The target is an N-terminal domain-containing protein from Bacteroidales.

Target sequence: METTAKKQISERQLSVIREKRNRLKEISAPFKALVKDGEINTINQGLTALYASQGHSDLKTLRQWNEAGKRVKKGEHALLLWGKPKGRKRREQPEDGREVDSLDFFPICFVFSVDQVEDRRA

Starting nanobody binder, numbered sequentially along the chain: QVQLVESGGGLVQTGDSLRLSCAASGRLDIVFGEGWFRQAPGKERELVAAINLIKGSTYYADFAKGRFTISRDNAKNMLYLRMSSLKPEDTAVYYCAAGRSPRIPTRPEEYNYWGQGTQVTVSS

Structure prediction before any mutation:
Amino acid sequence: METTAKKQISERQLSVIREKRNRLKEISAPFKALVKDGEINTINQGLTALYASQGHSDLKTLRQWNEAGKRVKKGEHALLLWGKPKGRKRREQPEDGREVDSLDFFPICFVFSVDQVEDRRA
Amino acid sequence: QVQLVESGGGLVQTGDSLRLSCAASGRLDIVFGEGWFRQAPGKERELVAAINLIKGSTYYADFAKGRFTISRDNAKNMLYLRMSSLKPEDTAVYYCAAGRSPRIPTRPEEYNYWGQGTQVTVSS
Repeated sequence: METTAKKQISERQLSVIREKRNRLKEISAPFKALVKDGEINTINQGLTALYASQGHSDLKTLRQWNEAGKRVKKGEHALLLWGKPKGRKRREQPEDGREVDSLDFFPICFVFSVDQVEDRRA
Repeated sequence: QVQLVESGGGLVQTGDSLRLSCAASGRLDIVFGEGWFRQAPGKERELVAAINLIKGSTYYADFAKGRFTISRDNAKNMLYLRMSSLKPEDTAVYYCAAGRSPRIPTRPEEYNYWGQGTQVTVSS
């Protein structure tokens, strides 16, 4: 019986992660241009401002919200940011000569705004 | 994708104030700027005011400076135009517009989504 901390990700879960990554890349594209031009410092700065324009502020991970005594409201969905690369194995260059998108080295960071959470006692 | 619905137009007298509203819905993760335009009969559509949703900066046409204020309720995805000291020359159809450029465009052809417009008529 397997009791280790590692779990095998299902093909369905991998498909959902790829879909979310593709969407995050899509909404990130205009901010890449702004970063190149020096108008904003990071893509996440642009994403955070975009979410704020939709009424979302105080972005934290689920763990951070739990540490603050909050829980995510039923039916809420995470907002997406780029996480820090962990410095693990680098992805090998594909042998067929395809270009590797630099964003492929960044994990997705799942966050929620203060409007998406509630006190645990509620 | 993005739907915009204006409201708040009507008939008012010179010197009155009026607040226009624009409700935005749909795929808002591709909207980086919003603005108000107006078009009087026989004239070209012209910018009134715009807001950059990423930087928060605003732009006003010369005729609007000091009289009109663009603002936003981000929680409701509502864009507003408060117009004060209205004049007969402000009579026009007012349009809410949204764009996918993260910079503030001033030309109507640079905006991707439009409402149906709301009539403002200012009598003397």

Nothing here is measured in the lab: the structures are computed, and each effect is judged by how a prediction model scores the interface.

The first round changes binder Leu53 to Met in CDR2, which is predicted to be very harmful. Leucine packs against the target's Ser53, whereas the methionine variant has no reliable placement on the target. A longer, unbranched side chain may fit this spot poorly, and the starting design remains the baseline.

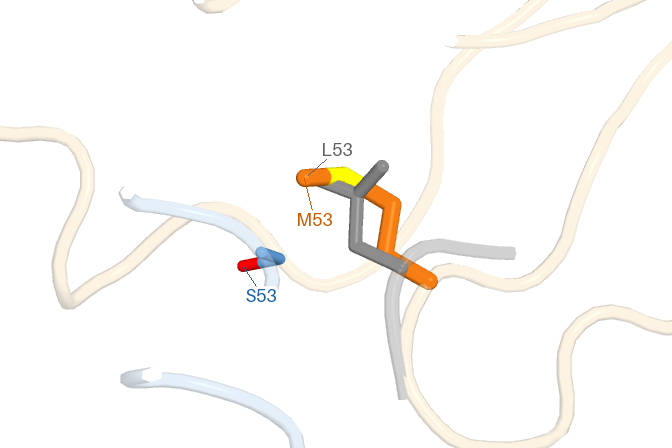
Binder Leu53 to Met beside target Ser53, with the old side chain in gray, the new one in orange and target residues in blue. The close-ups each come from a single predicted structure, whose polar contacts are dashed; only those that persist from model to model count as bonds in the text.

Binder Arg103 to Asn, in CDR3, is far inferior by the score. Arginine forms salt bridges with the target's Asp37 and Glu39. Asparagine is short and neutral, so it probably cannot serve this acidic pair, and the model finds no convincing binding position.

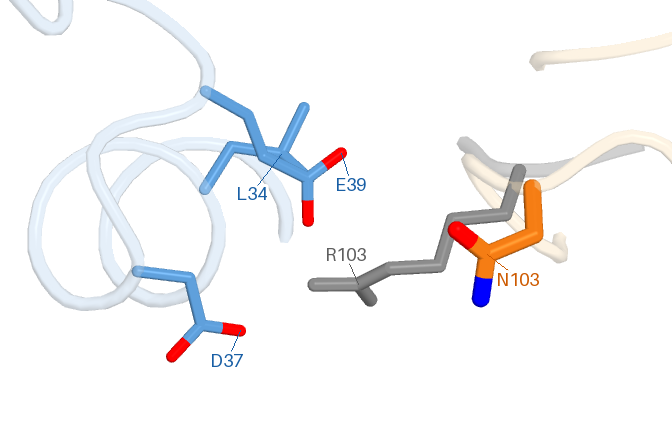
Binder Arg103 to Asn, overlaid on the earlier pose, with target Leu34, Asp37 and Glu39.

Changing binder Lys55 to Leu in CDR2 is predicted to be very helpful and sets a new baseline. Lysine both packs against target Glu39 and forms a salt bridge with it. Leucine keeps only the packing, while neighboring binder Ile54 gains contact with target Ala49. The salt bridge is evidently dispensable, and leucine may seat the loop better against the nonpolar surface nearby.

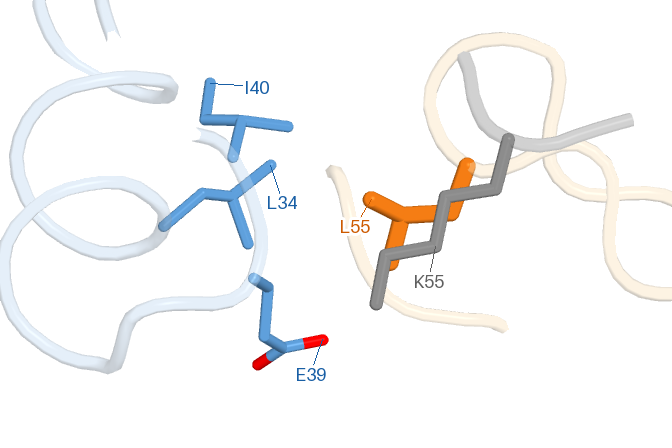
Binder Lys55 to Leu near target Leu34, Glu39 and Ile40.

The next round pairs binder Leu55 to Val with Arg103 to Tyr, and the result is inferior by the score. The shorter valine only grazes target Glu39. Tyrosine gives up both salt bridges for packing on target Leu34 and a hydrogen bond to Asp37, while binder Ile54 trades target Ala49 for Leu34. Lost reach or lost charge could be responsible, and neither substitution is kept.

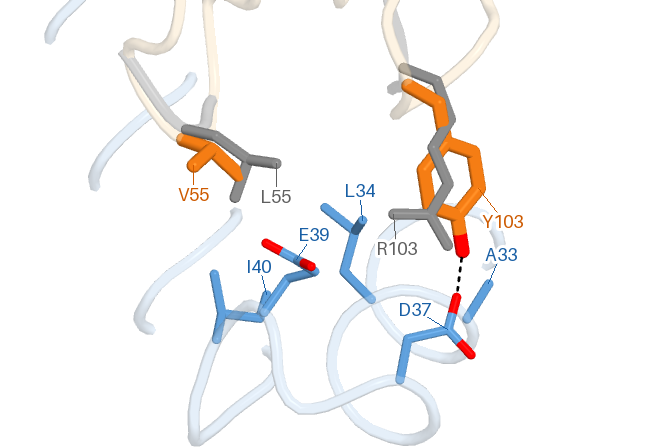
Binder Leu55 to Val and Arg103 to Tyr with target Ala33, Leu34, Asp37, Glu39 and Ile40.

Together, binder Ile54 to Met and Leu55 to Thr are predicted to be very harmful. In the baseline, Ile54 rests on the target's Phe31, Ala49 and Leu50, and Leu55 on its Glu39. The variant cannot be placed with confidence, and this round alone cannot divide the blame between reshaping one side chain and making the other smaller and polar.

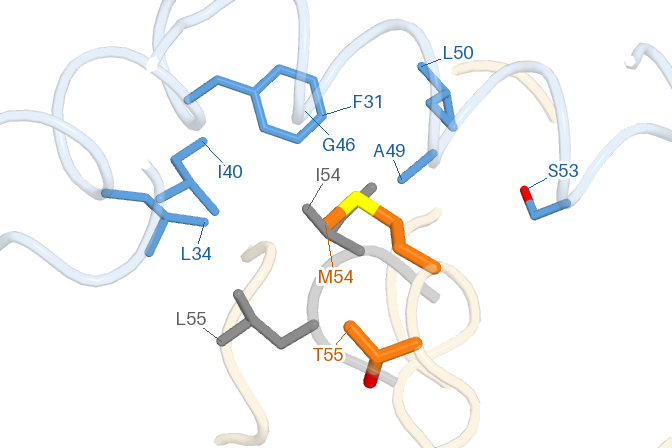
Binder Ile54 to Met and Leu55 to Thr with target Phe31, Leu34, Ile40, Ala49 and Leu50.

In CDR1, binder Asp29 to Gly combined with Phe32 to Ser is far inferior by the score. Aspartate makes a salt bridge to target Arg23 and packs on Ile27, while phenylalanine covers target Pro30, Phe31 and Leu50. The pair strips away both a charge and a ring, and no dependable pose emerges to show which loss matters more.

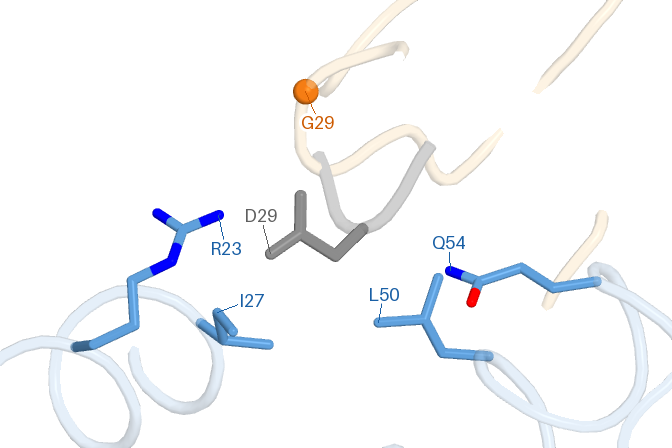
Binder Asp29 to Gly, overlaid on the earlier pose, with target Arg23, Ile27, Leu50 and Gln54.

Binder Leu53 to Ser is predicted to be very harmful. Leucine's packing on target Ser53 gives way to an uncertain pose. Since a small polar residue fares badly, as the nonpolar methionine does, leucine's particular shape seems to matter.

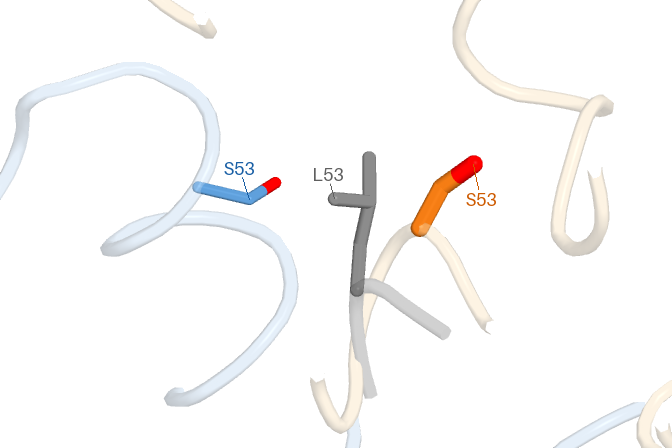
Binder Leu53 to Ser next to target Ser53.

A round with binder Asp29 to Glu and Ile54 to Phe comes out far inferior by the score. The first substitution lengthens the acid that pairs with target Arg23, and the second puts a ring where isoleucine meets target Phe31, Ala49 and Leu50. Crowding is plausible, but the complex is too uncertain to confirm it, and the baseline still carries only Lys55 to Leu.

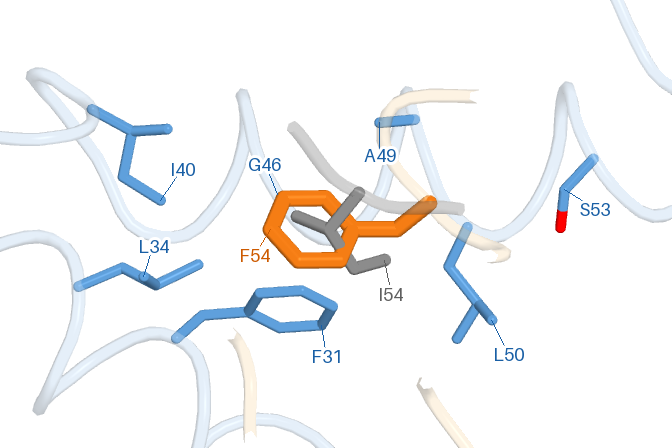
Binder Ile54 to Phe with target Phe31, Leu34, Ala49, Leu50 and Ser53.

Binder Ile30 to Phe, in CDR1, is predicted to be helpful and joins the baseline. Isoleucine has no consistent contact with the target, but phenylalanine lies against target Glu26 and Ile27. The larger ring probably bridges a gap to this helix and adds buried surface.

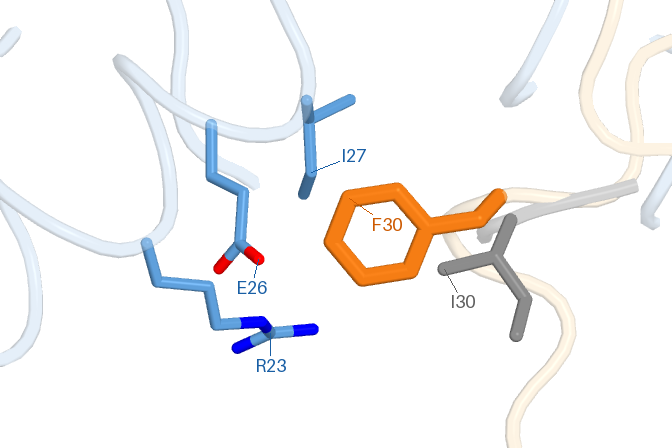
Binder Ile30 to Phe with target Arg23, Glu26 and Ile27.

On its own, binder Asp29 to Glu is inferior by the score. Glutamate preserves the salt bridge to target Arg23 but loses aspartate's packing on Ile27. Binder Arg27 also no longer sits close to target Arg23, yet relief from that like-charge pairing does not make up the difference. The shorter acid appears to fit more snugly, and it stays.

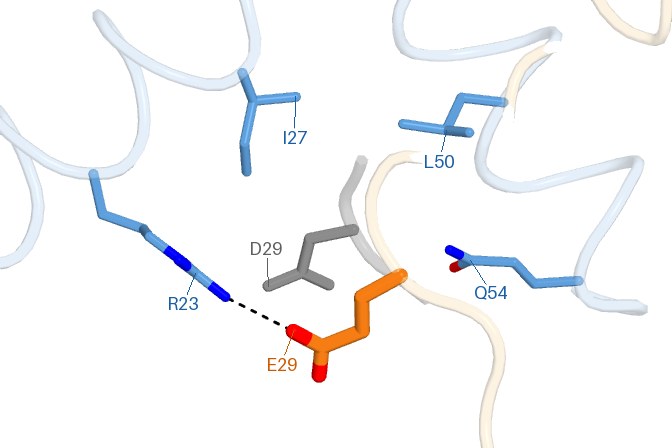
Binder Asp29 to Glu with target Arg23, Ile27, Leu50 and Gln54.

Binder Ile54 to Met, now made alone, is predicted to be very harmful. In place of isoleucine's contacts with target Phe31, Ala49 and Leu50, there is no trustworthy pose. This substitution could therefore account for the earlier result with Leu55 to Thr, and being hydrophobic is apparently not enough at position 54.

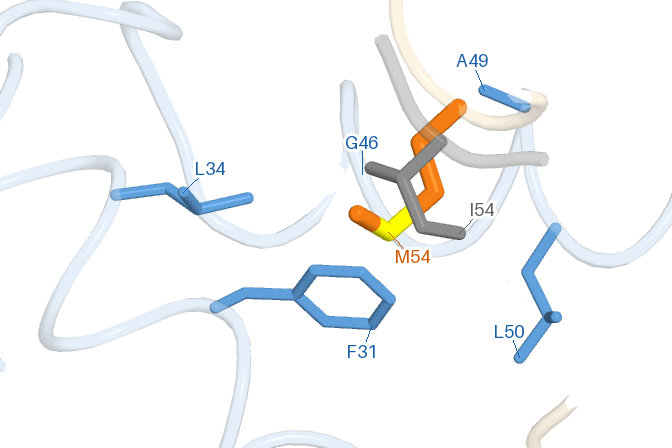
Binder Ile54 to Met with target Phe31, Leu34, Gly46, Ala49 and Leu50.

With binder Arg103 to Ser, the design is inferior by the score. In this baseline, arginine packs on target Leu34 as well as pairing with Asp37 and Glu39, whereas serine makes no lasting contact. Every replacement tried here is neutral, and the results suggest that a long, positive side chain suits the site.

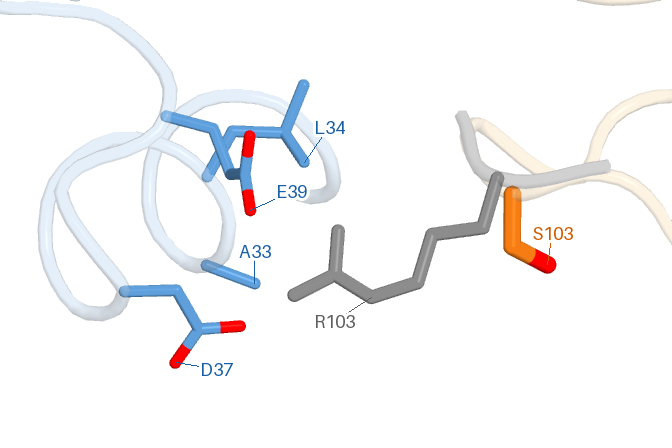
Binder Arg103 to Ser with target Ala33, Leu34, Asp37 and Glu39.

Binder Phe32 to Tyr in CDR1 and Pro102 to Val in CDR3 are together predicted to be helpful, and both enter the baseline. Tyrosine retains the packing on target Pro30, Phe31 and Leu50 and adds a hydrogen bond to the backbone of target Ile27. Valine keeps proline's contacts with target Pro30 and Leu34 and also reaches Phe31. Binder Ile54 and Leu55 both gain contact with target Leu34. Fuller coverage of this hydrophobic patch may explain the gain, though neither substitution can be credited alone.

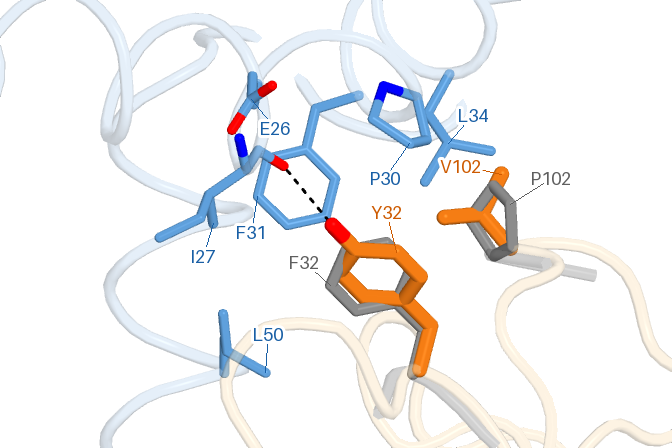
Binder Phe32 to Tyr and Pro102 to Val with target Ile27, Pro30, Phe31, Leu34 and Leu50.

Binder Val102 to Met is inferior by the score. Methionine touches the same target residues as valine: Pro30, Phe31 and Leu34. However, binder Ile54 and Leu55 lose target Leu34, and binder Arg103 loses its salt bridge to Asp37. The longer side chain seems to unsettle its neighbors, so valine is retained.

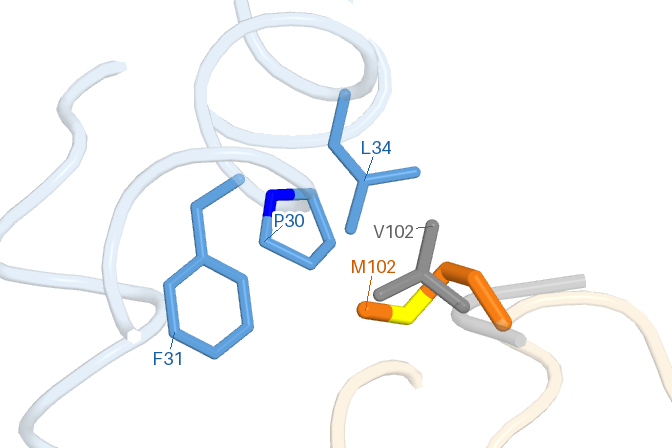
Binder Val102 to Met with target Pro30, Phe31 and Leu34.

Changing binder Tyr32 to Asn is predicted to be harmless, with about the same score, and the baseline keeps tyrosine. Asparagine loses the hydrogen bond to target Ile27 and only brushes Pro30, Phe31 and Leu50. The contacts do not explain this tolerance, but it suggests the ring and its hydrogen bond are not essential in this design.

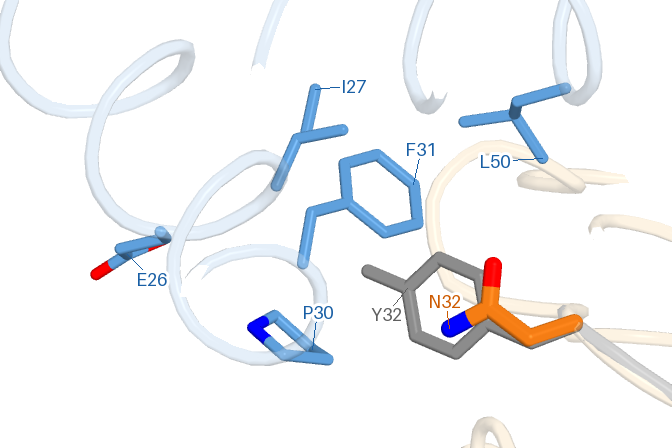
Binder Tyr32 to Asn with target Glu26, Ile27, Pro30, Phe31 and Leu50.

For binder Leu53 to Pro, the outcome is far inferior by the score. Proline still packs on target Ser53, and the only contact lost is between binder Ile54 and target Leu34. That seems too little to explain so large a drop, although proline's rigid backbone may strain CDR2.

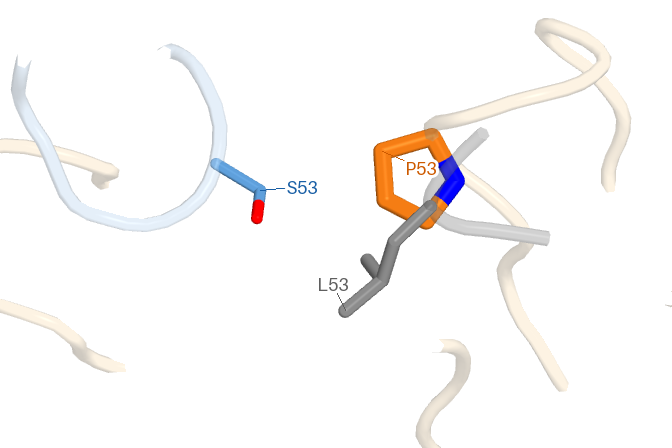
Binder Leu53 to Pro beside target Ser53.

Binder Ile54 to Tyr is predicted to be very harmful. Tyrosine keeps target Phe31 and Leu34 but loses Ala49 and Leu50. Binder Leu55 also comes away from target Leu34 and Glu39, and framework Asn74 loses its hydrogen bond to the backbone of target Ala52. The ring is probably too bulky, in keeping with a site that favors isoleucine's compact shape.

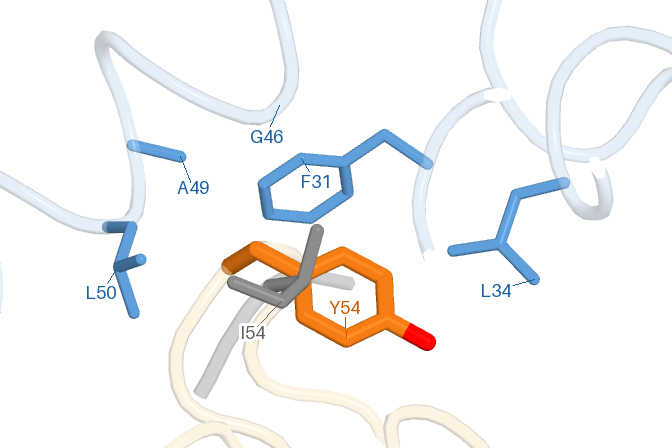
Binder Ile54 to Tyr with target Phe31, Leu34, Gly46, Ala49 and Leu50.

The best design overall carries Ile30 to Phe, Phe32 to Tyr, Lys55 to Leu and Pro102 to Val. It is far superior to the starting nanobody by the score, and its interface is predicted with confidence.

Final sequence: QVQLVESGGGLVQTGDSLRLSCAASGRLDFVYGEGWFRQAPGKERELVAAINLILGSTYYADFAKGRFTISRDNAKNMLYLRMSSLKPEDTAVYYCAAGRSVRIPTRPEEYNYWGQGTQVTVSS

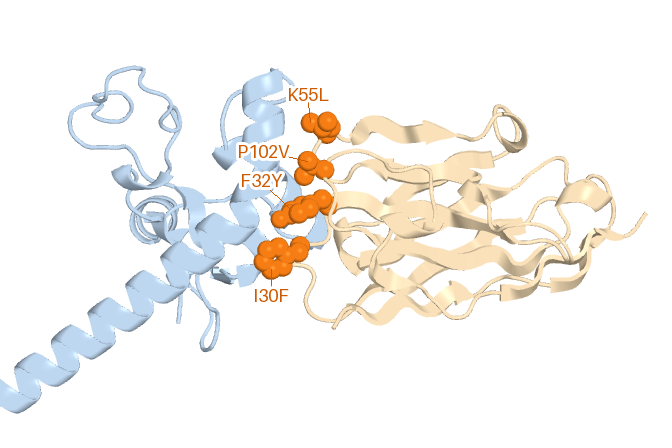
The final complex, with the target in pale blue, the binder in pale orange and the side chains that differ from the start as orange spheres.

The predictions favor a binder that covers the target's hydrophobic patch of Pro30, Phe31, Leu34, Ala49 and Leu50 with closely fitting aliphatic side chains. That means isoleucine at binder position 54, leucine rather than lysine at 55 and a compact residue such as valine at 102, with leucine at 53 against target Ser53. In CDR1, they favor phenylalanine at 30 against target Glu26 and Ile27, while position 32 accepts tyrosine or asparagine.

Around the patch, they favor a short acid, binder Asp29, facing target Arg23, and a long base, binder Arg103, facing target Asp37 and Glu39. Binder Leu28, Arg72 and Asn74 add hydrogen bonds along the target's Ala52 to Gly55 stretch, though their importance is untested. The predictions argue against methionine at binder positions 53, 54 or 102, serine or proline at 53, aromatic rings at 54, a longer acid at 29 and loss of the positive charge at 103.